# An antibody Fv against an isomerase from Candidatus Berkelbacteria

Our target was this isomerase sequence: MTVFESHKKEPWFSLIGSRQKSIEGRLRKGKYAKIKPGDYILVYSPGEKDCLKVKVLAVRYYDSFKDMLEREKLTRILPGVKNIETGIETYNKIYSREDEKNFGVAAIEIELLG

Our starting Fv, with heavy (HC) and light (LC) chains each numbered sequentially, was: VH: QVQLQQSGPELVKPGVSVKISCKASGYNFTMRLMYWVKQRPGQGLEWIGWIEPDLGITKYNEKFKGKATLTADTSSSTASMQLSSLTSEDSAVYFCARGESGAMAYWGQGTSVTVSS VL: DIVLTQSPASLAVSLGQRATISCRASESLYFDGINYLNWYQQKPGQPPKLLIYRASNLESGIPARFSGSGSRTDFTLTINPVEADDVATYYCQQIDEYPYTFGSGTKLEIK

Computed backbone of the complex, before any changes:
């Protein structure tokens, strides 16, 4: 059981804080390949003025963000995104398709503490 | 305003242990990691580890495992580091710092530890 | 461990001129849209002071004449214009992978 640190841009930071976003989607690389149920994450806002503490409830792995978005609840991963195609585009702006293929992706289910 | 007040200088003999304290004020002590950093004269900065003060979870630089032990007391908003089995290599200034995703925005004033025979 | 190589080890700059300090990482510090490199200033007898976080973000209360740039393995701290108060040692720090590491420092002097 350990603590990880993470940043989250708006609107995703506020959506975690309001408990609307309860699943993180990440490339399965670095710390996101090591996070386990029972671990904690300190999530920082832009500028680091605010911090949220979340507990990891579950970690699920997929070959691609498309697979993840089809099997997870879109409304919990990307609240406000209307369809899976837009969700895929959102992640592809961040992660290359080569990296996605090489590492796969992680869906990290979280519970806001407090 | 955020403040980190460290305990005073230590002059000790080899082989003993010392405990450095870092009292935090001006923020919620339980919502930020506390980092510890070593600086020897003329040397750079070395990261020792961090503690999450509420949960008591720690992470150490492998170089300092067995040397440093990090603890926190939320009732007094105090983080502490114990250095064991001191040698001349442990003579340094030690800092506590509040972490903001690994960026250390607030630092204690430093605690000088001198190990002399 | 990620090694951070700073250059130059020291430099002397006239008041009002530009100072440029380089930090090169042995591995990319870029992950998930973020470059995990920070810059600190340290004056004798004082703790380090955070200037720049995540490569290019100016810390609150730091004058705008300090700026950070770069990506992946190559990063730069720029001080423009240099003032007398900037005489200090500057350190870069990576927080991408454990153990977190610091550069060896760059000493800035006024000539």
């Amino acid at each position: 059981m350990t603590v990880f640190e993470s940043h989250k841009k708006e609107p995703w930071f506020s959506l975690i804080g309001s408990r609307q976003k309860s699943i993180e989607g990440r490339l399965r690389k670095g710390k996101y390949a090591k996070i386990k149920p029972g671990d904690y994450i300190l999530v920082y806002s832009p500028g680091e003025k605010d911090c949220l503490k979340v507990k990891v409830l579950a970690v699920r792995y997929y070959d691609s963000f498309k697979d993840m978005l089809e099997r997870e609840k879109l409304t919990r991963i990307l609240p406000g995104v209307k369809n899976i195609e837009t969700g895929i585009e959102t992640y592809n702006k961040i992660y290359s398709r080569e990296d996605e293929k090489n590492f796969g992706v992680a869906a990290i289910e979280i519970e806001l503490l407090g | 305003q955020v403040q980190l007040q460290q305990s005073g200088p230590e002059l000790v003999k080899p082989g003993v242990s010392v405990k450095i304290s870092c009292k935090a004020s001006g923020y919620n002590f339980t919502m930020r990691l506390m980092y510890w950093v070593k600086q020897r004269p003329g040397q750079g900065l070395e990261w020792i580890g961090w503690i999450e003060p509420d949960l008591g979870i720690t992470k150490y630089n492998e170089k300092f495992k067995g040397k440093a032990t990090l603890t926190a007391d939320t009732s007094s908003s105090t983080a502490s580091m114990q250095l064991s089995s001191l040698t001349s290599e442990d003579s340094a200034v030690y800092f506590c710092a509040r972490g903001e995703s690994g960026a250390m925005a607030y630092w204690g004033q430093g605690t000088s530890v001198t190990v002399s025979s | 461990d990620i090694v951070l190589t700073q250059s130059p080890a020291s430099l002397a700059v006239s008041l009002g001129q530009r100072a440029t300090i380089s930090c090169r990482a042995s591995e990319s510090l870029y992950f998930d849209g973020i470059n995990y490199l920070n810059w600190y200033q340290q004056k004798p007898g004082q703790p380090p002071k955070l200037l720049i976080y995540r490569a290019s973000n100016l810390e609150s209360g730091i004058p705008a004449r300090f700026s950070g740039s770069g990506s992946r393995t190559d990063f730069t701290l720029t001080i423009n214009p240099v003032e007398a108060d900037d005489v200090a040692t500057y350190y870069c720090q990576q927080i991408d992978e454990y153990p977190y590491t610091f550069g060896s420092g760059t000493k800035l002097e006024i000539k």

The structures and binding effects I'll describe, however plausible, were computed rather than measured.

## 1. HC D54→W

The HC D54→W mutant was predicted to bind the target far worse than the starting design, our initial reference. In CDR-H2, the aspartate had formed a salt bridge with K53, on a strand of the target. With tryptophan there, the complex could not be placed reliably, so I can't show you new contacts. Presumably a bulky, neutral ring was a poor substitute for a small acid facing a lysine.

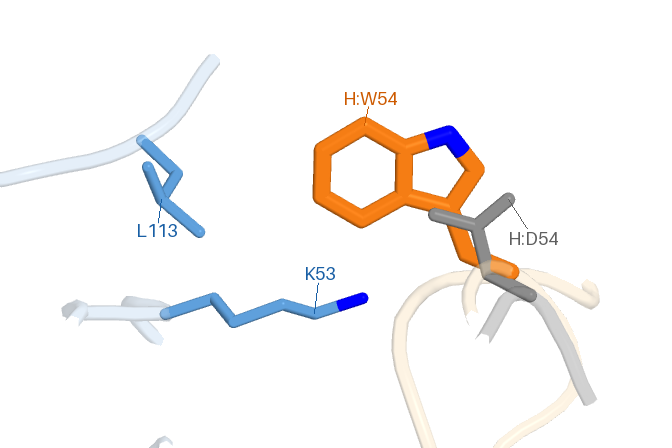
HC D54→W near target K53 and L113, with the old side chain gray, the new one orange and target residues blue. Dashes in these pictures mark polar contacts in a single prediction; a bond that most other predictions lack is treated as absent in the text.

## 2. HC S101→H

In the HC S101→H mutant, predicted recognition of the target was better. The CDR-H3 serine had hydrogen-bonded to target H7 and, through the backbone, to E5, while resting against Y44. Histidine instead hydrogen-bonded to E48 in a target loop, and the antibody shifted its position.

HC M31 left target K53 for D50 and a backbone hydrogen bond with Y44, and HC R32 reached E48. Meanwhile, HC L33 lost target L42, and HC Y35 lost its hydrogen bond to E5. The gain may therefore have come from the whole rearrangement. This mutant became the reference.

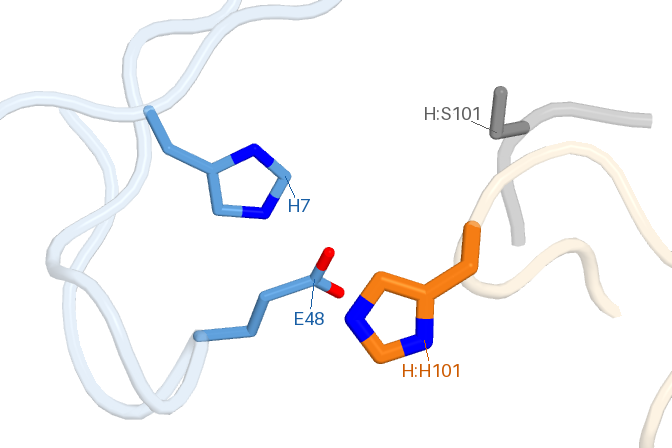
HC S101→H with target H7 and E48, the old binder overlaid on the new pose.

## 3. HC R32→I

I'd call HC R32→I a heavy loser for predicted binding. This CDR-H1 arginine had lain against target E48, forming a salt bridge and a hydrogen bond to its backbone. Isoleucine kept no lasting contact with the target.

The antibody shifted again. HC H101 lost its hydrogen bond to E48 and HC D54 its packing against K53, although HC L33 picked up target L42 and LC F31 picked up Y32. My reading is that a short, branched side chain could not reach this surface. We kept the reference.

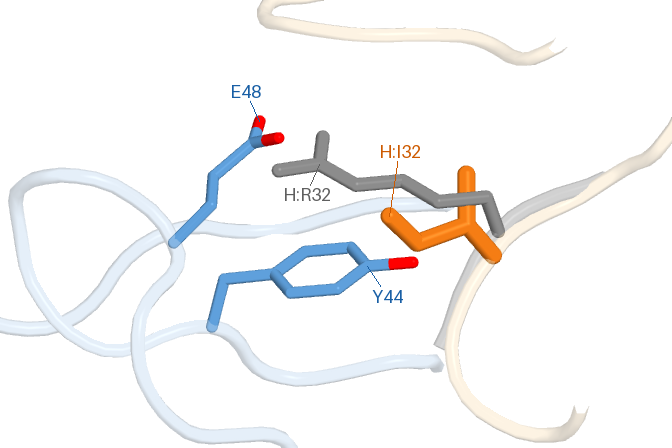
HC R32→I beside target Y44 and E48.

## 4. HC G102→D + LC D32→E

When HC G102→D + LC D32→E was introduced into the reference, predicted binding improved. The CDR-H3 glycine had had no stable partner, and the new aspartate sat near target E5, a like charge. In CDR-L1, the old aspartate had touched target G30 and paired with K29. The longer glutamate instead formed a salt bridge with R26, lay against Y32 and Y95, and hydrogen-bonded to Y95.

Elsewhere, HC L33 gained target L42, LC F31 gained Y32, and HC D54 lost packing against K53. The hydrogen bond between HC H101 and E48 became a backbone one. The glutamate looked the more helpful chemically, but neither swap was tested alone. Both entered the reference.

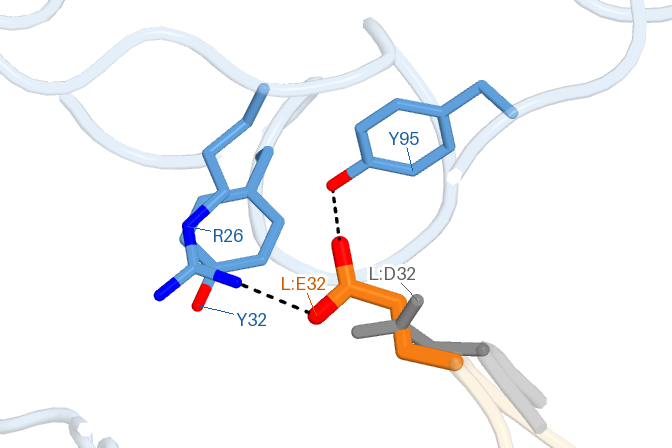
LC D32→E with target R26, Y32 and Y95, the old binder overlaid on the new pose.

## 5. HC L55→W

With HC L55→W, the reference remained the better predicted binder. The CDR-H2 leucine had rested on target Y40. Tryptophan kept that contact and spread across V3, L42 and K53, so the contacts alone did not explain the decline. Perhaps the ring crowded the acids around K53. Covering more surface, you'll notice, was no guarantee of a gain.

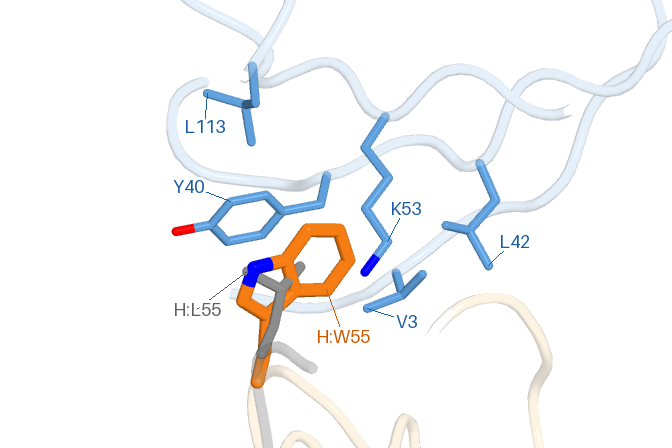
HC L55→W among target V3, Y40, L42, K53 and L113.

## 6. HC H101→V

For HC H101→V, the computed verdict was severe impairment, and histidine stayed. Both side chains lay against target E48, and both residues made a backbone hydrogen bond with it. That left the drop unexplained. I can only suggest that a flat, polar ring suited this acidic neighbor better than a branched hydrocarbon did.

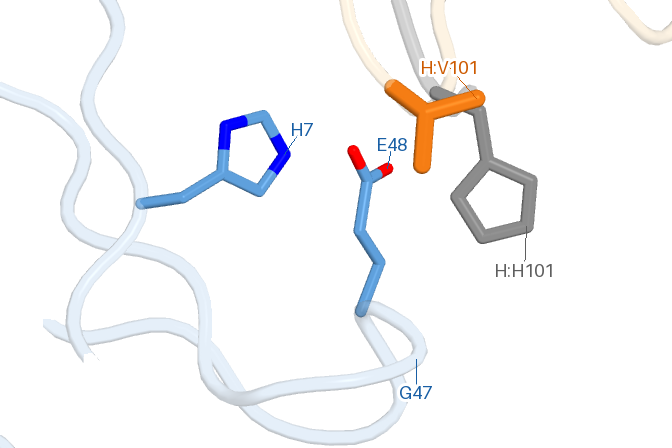
HC H101→V near target H7, G47 and E48.

## 7. HC R32→F

The HC R32→F mutant was a better predicted binder than the reference. Arginine had by now been touching target Y44 as well as E48, with its salt bridge and hydrogen bond to the latter. Phenylalanine gave up those polar interactions and settled against Y44.

So the positive charge was dispensable. Remember that isoleucine, also hydrophobic, had fared badly here. The likely requirement was enough reach to meet the tyrosine, which an aromatic ring could do with a broad face. Phenylalanine was carried forward.

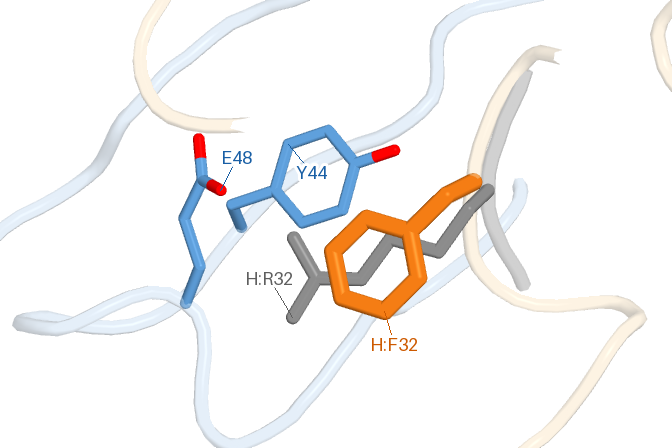
HC R32→F beside target Y44 and E48.

## 8. HC Y35→K

In the HC Y35→K mutant, modelled recognition was poorer. The CDR-H1 tyrosine had only grazed target E5. You might expect lysine to pair with that acid, but it found no consistent target partner, and LC F31 lost contact with target K31. The tyrosine may have been supporting the surrounding loops, and it stayed.

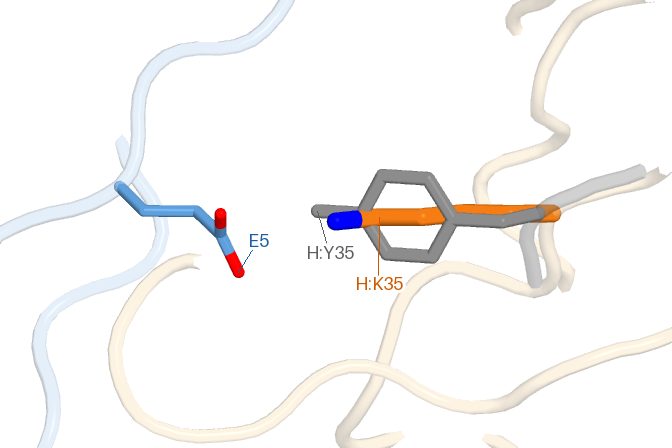
HC Y35→K near target E5.

## 9. HC E100→G

I'd call HC E100→G a winner for predicted binding. This CDR-H3 glutamate had placed its negative charge close to target E48, whereas glycine only brushed that residue. The simplest interpretation was relief of repulsion, perhaps helped by extra room or flexibility in the loop. Glycine joined the reference.

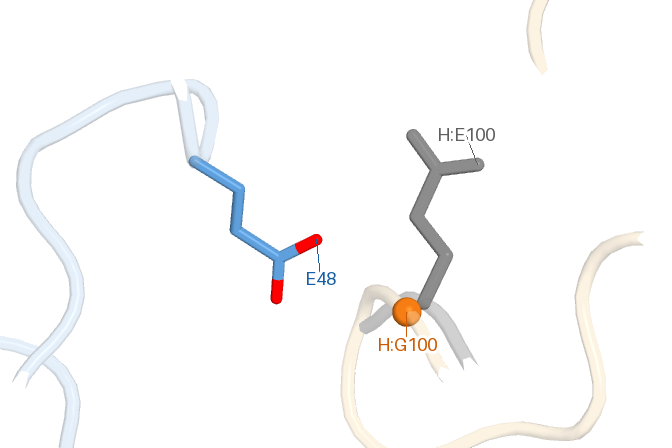
HC E100→G next to target E48.

## 10. HC L33→R

When HC L33→R went into the reference, predicted binding declined. The CDR-H1 leucine had nestled against target E5 and L42. Arginine stayed against E5, added a salt bridge with it and hydrogen-bonded to the backbone of V3, while HC D54 regained packing against K53.

But the L42 contact was gone. Apparently the new polar bonds did not repay that loss and the cost of taking a charge out of water. We retained leucine.

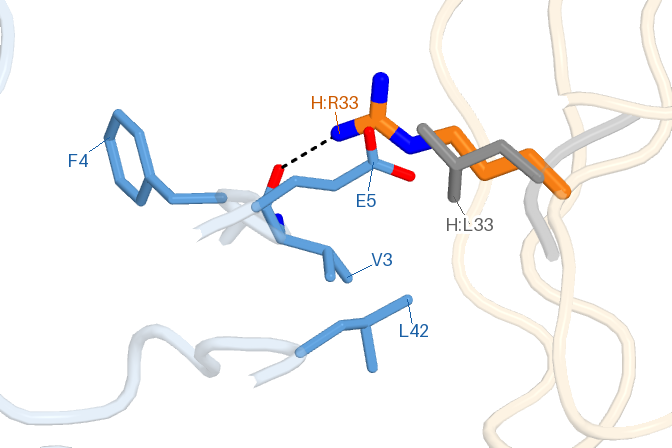
HC L33→R among target V3, F4, E5 and L42.

## 11. HC L33→V + LC F31→Y

Against HC L33→V + LC F31→Y, the reference remained the better binder in the prediction. The shorter valine only skimmed target E5 and L42. In CDR-L1, phenylalanine had lain along target K29, G30, K31 and Y32. Tyrosine kept K29 and Y32, lost the residues between them, and reached L27, hydrogen-bonding to its backbone. LC E32 also gained packing against target R26.

Looser contact at either site could have been responsible, and I can't separate them. Neither swap was kept.

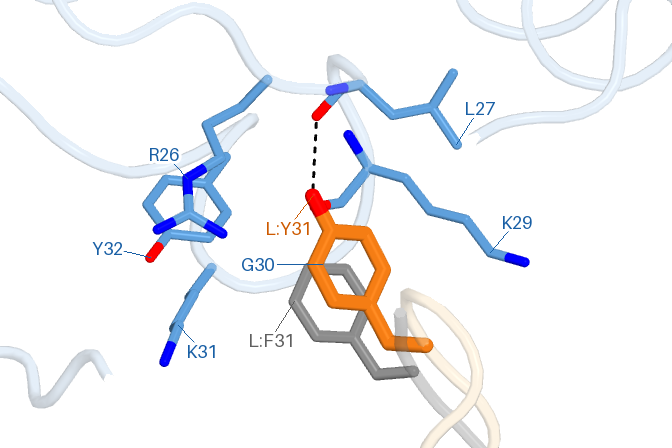
LC F31→Y beside target R26, L27 and the stretch from K29 to Y32.

## 12. LC E32→R

With LC E32→R, the predicted verdict was impairment, so glutamate remained. Arginine preserved the packing and hydrogen bond with target Y95, but lost Y32 and the R26 salt bridge, putting positive charge near R26 and K8. Around target K31, LC I95 gained a backbone hydrogen bond and LC F31 lost contact. Charge reversal beside a basic patch seemed the likeliest cause.

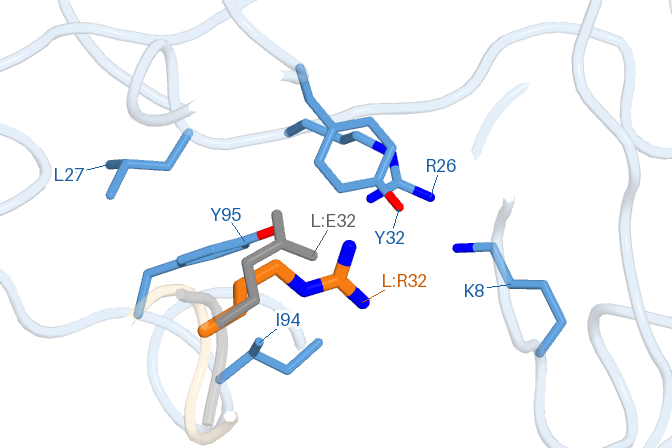
LC E32→R near target K8, R26, Y32 and Y95.

## 13. LC R54→Q

The LC R54→Q mutant was expected to bind far worse than the reference. The CDR-L2 arginine had hydrogen-bonded to target H7, while the shorter glutamine held on to nothing on the target. The losses spread to the other chain: HC L33 lost target E5, HC I57 lost T2, and HC H101 lost packing against E48. That suggested arginine helped seat the whole antibody, and we kept it.

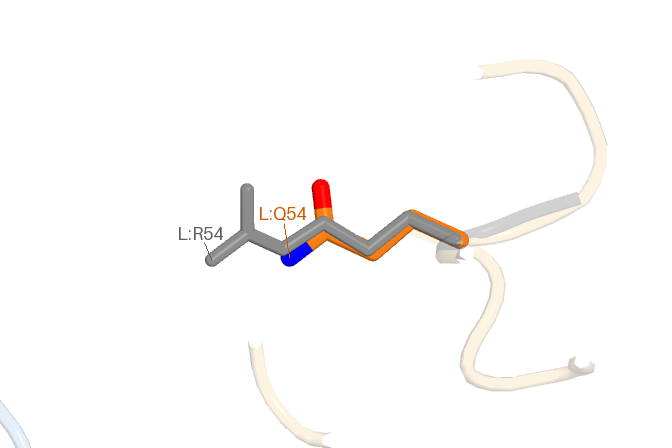
LC R54→Q, the old binder overlaid on the new pose, with no target residue near enough to draw.

## 14. HC L33→I + HC G100→T

In the HC L33→I + HC G100→T mutant, computed recognition was much poorer. Isoleucine touched target E5 and L42 just as leucine had, and threonine added a hydrogen bond to E48 where glycine had made only glancing contact. Nothing in those contacts accounted for the fall. Both new side chains branch near the backbone and might have strained their loops, but I can't blame either individually. The reference stood.

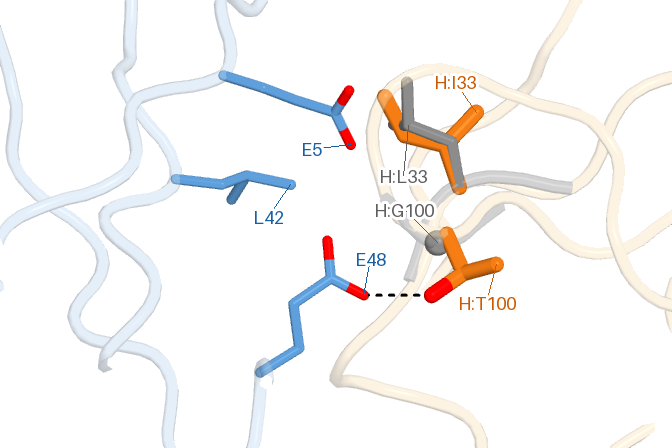
HC L33→I + HC G100→T with target E5, L42 and E48.

## 15. HC F32→V

I'd call HC F32→V a loser for predicted binding. In the reference, phenylalanine had lain against both target Y44 and E48. Valine scarcely reached Y44 and lost E48. This echoed the isoleucine result, again suggesting that short, branched side chains could not span the gap. Phenylalanine stayed.

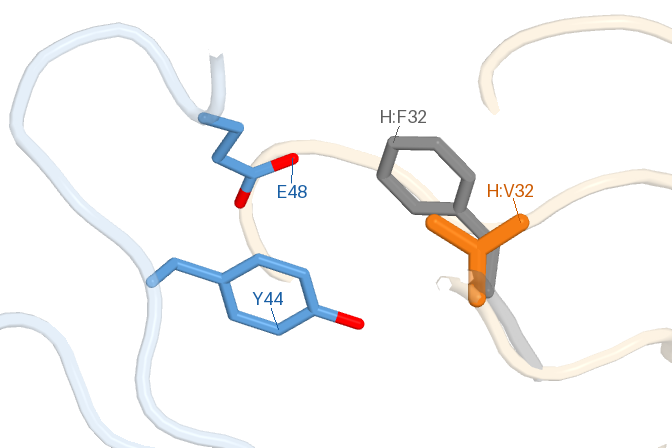
HC F32→V beside target Y44 and E48.

## What the predictions favored

The best design came from mutant 9 and carried HC R32→F + HC E100→G + HC S101→H + HC G102→D + LC D32→E. It was predicted to bind far better than the starting Fv, with a confidently modelled interface.

Here is its sequence: VH: QVQLQQSGPELVKPGVSVKISCKASGYNFTMFLMYWVKQRPGQGLEWIGWIEPDLGITKYNEKFKGKATLTADTSSSTASMQLSSLTSEDSAVYFCARGGHDAMAYWGQGTSVTVSS VL: DIVLTQSPASLAVSLGQRATISCRASESLYFEGINYLNWYQQKPGQPPKLLIYRASNLESGIPARFSGSGSRTDFTLTINPVEADDVATYYCQQIDEYPYTFGSGTKLEIK

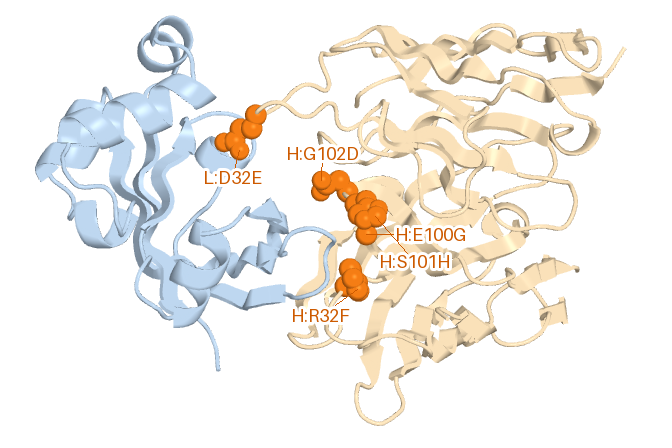
The whole final complex, with the target pale blue, the binder pale orange and side chains that differ from the start as orange spheres.

So what did this target want? Along its strands, the predictions favored an aromatic ring at HC 32 against Y44, leucine at HC 33 against E5 and L42, and leucine at HC 55 against Y40. HC W50 and HC I57 covered the target's N-terminal stretch, though neither was varied.

Near the target's basic residues, they favored acids: HC D54 alongside HC E52 at K53, and LC E32 at R26, with LC F31 lying along K29 to Y32. Beside target E48, they preferred glycine at HC 100 and histidine at HC 101, and at target H7, the long arginine at LC 54. HC D102 was carried along without evidence of a benefit of its own.

On these predictions, I'd avoid short, branched side chains at HC 32 and HC 101, tryptophan at HC 54 or HC 55, and like charges facing target E48 or R26. I'd also be wary of aiming positive charge at target E5 from HC 33 or HC 35, since even an added salt bridge did not make up for the fit that was lost.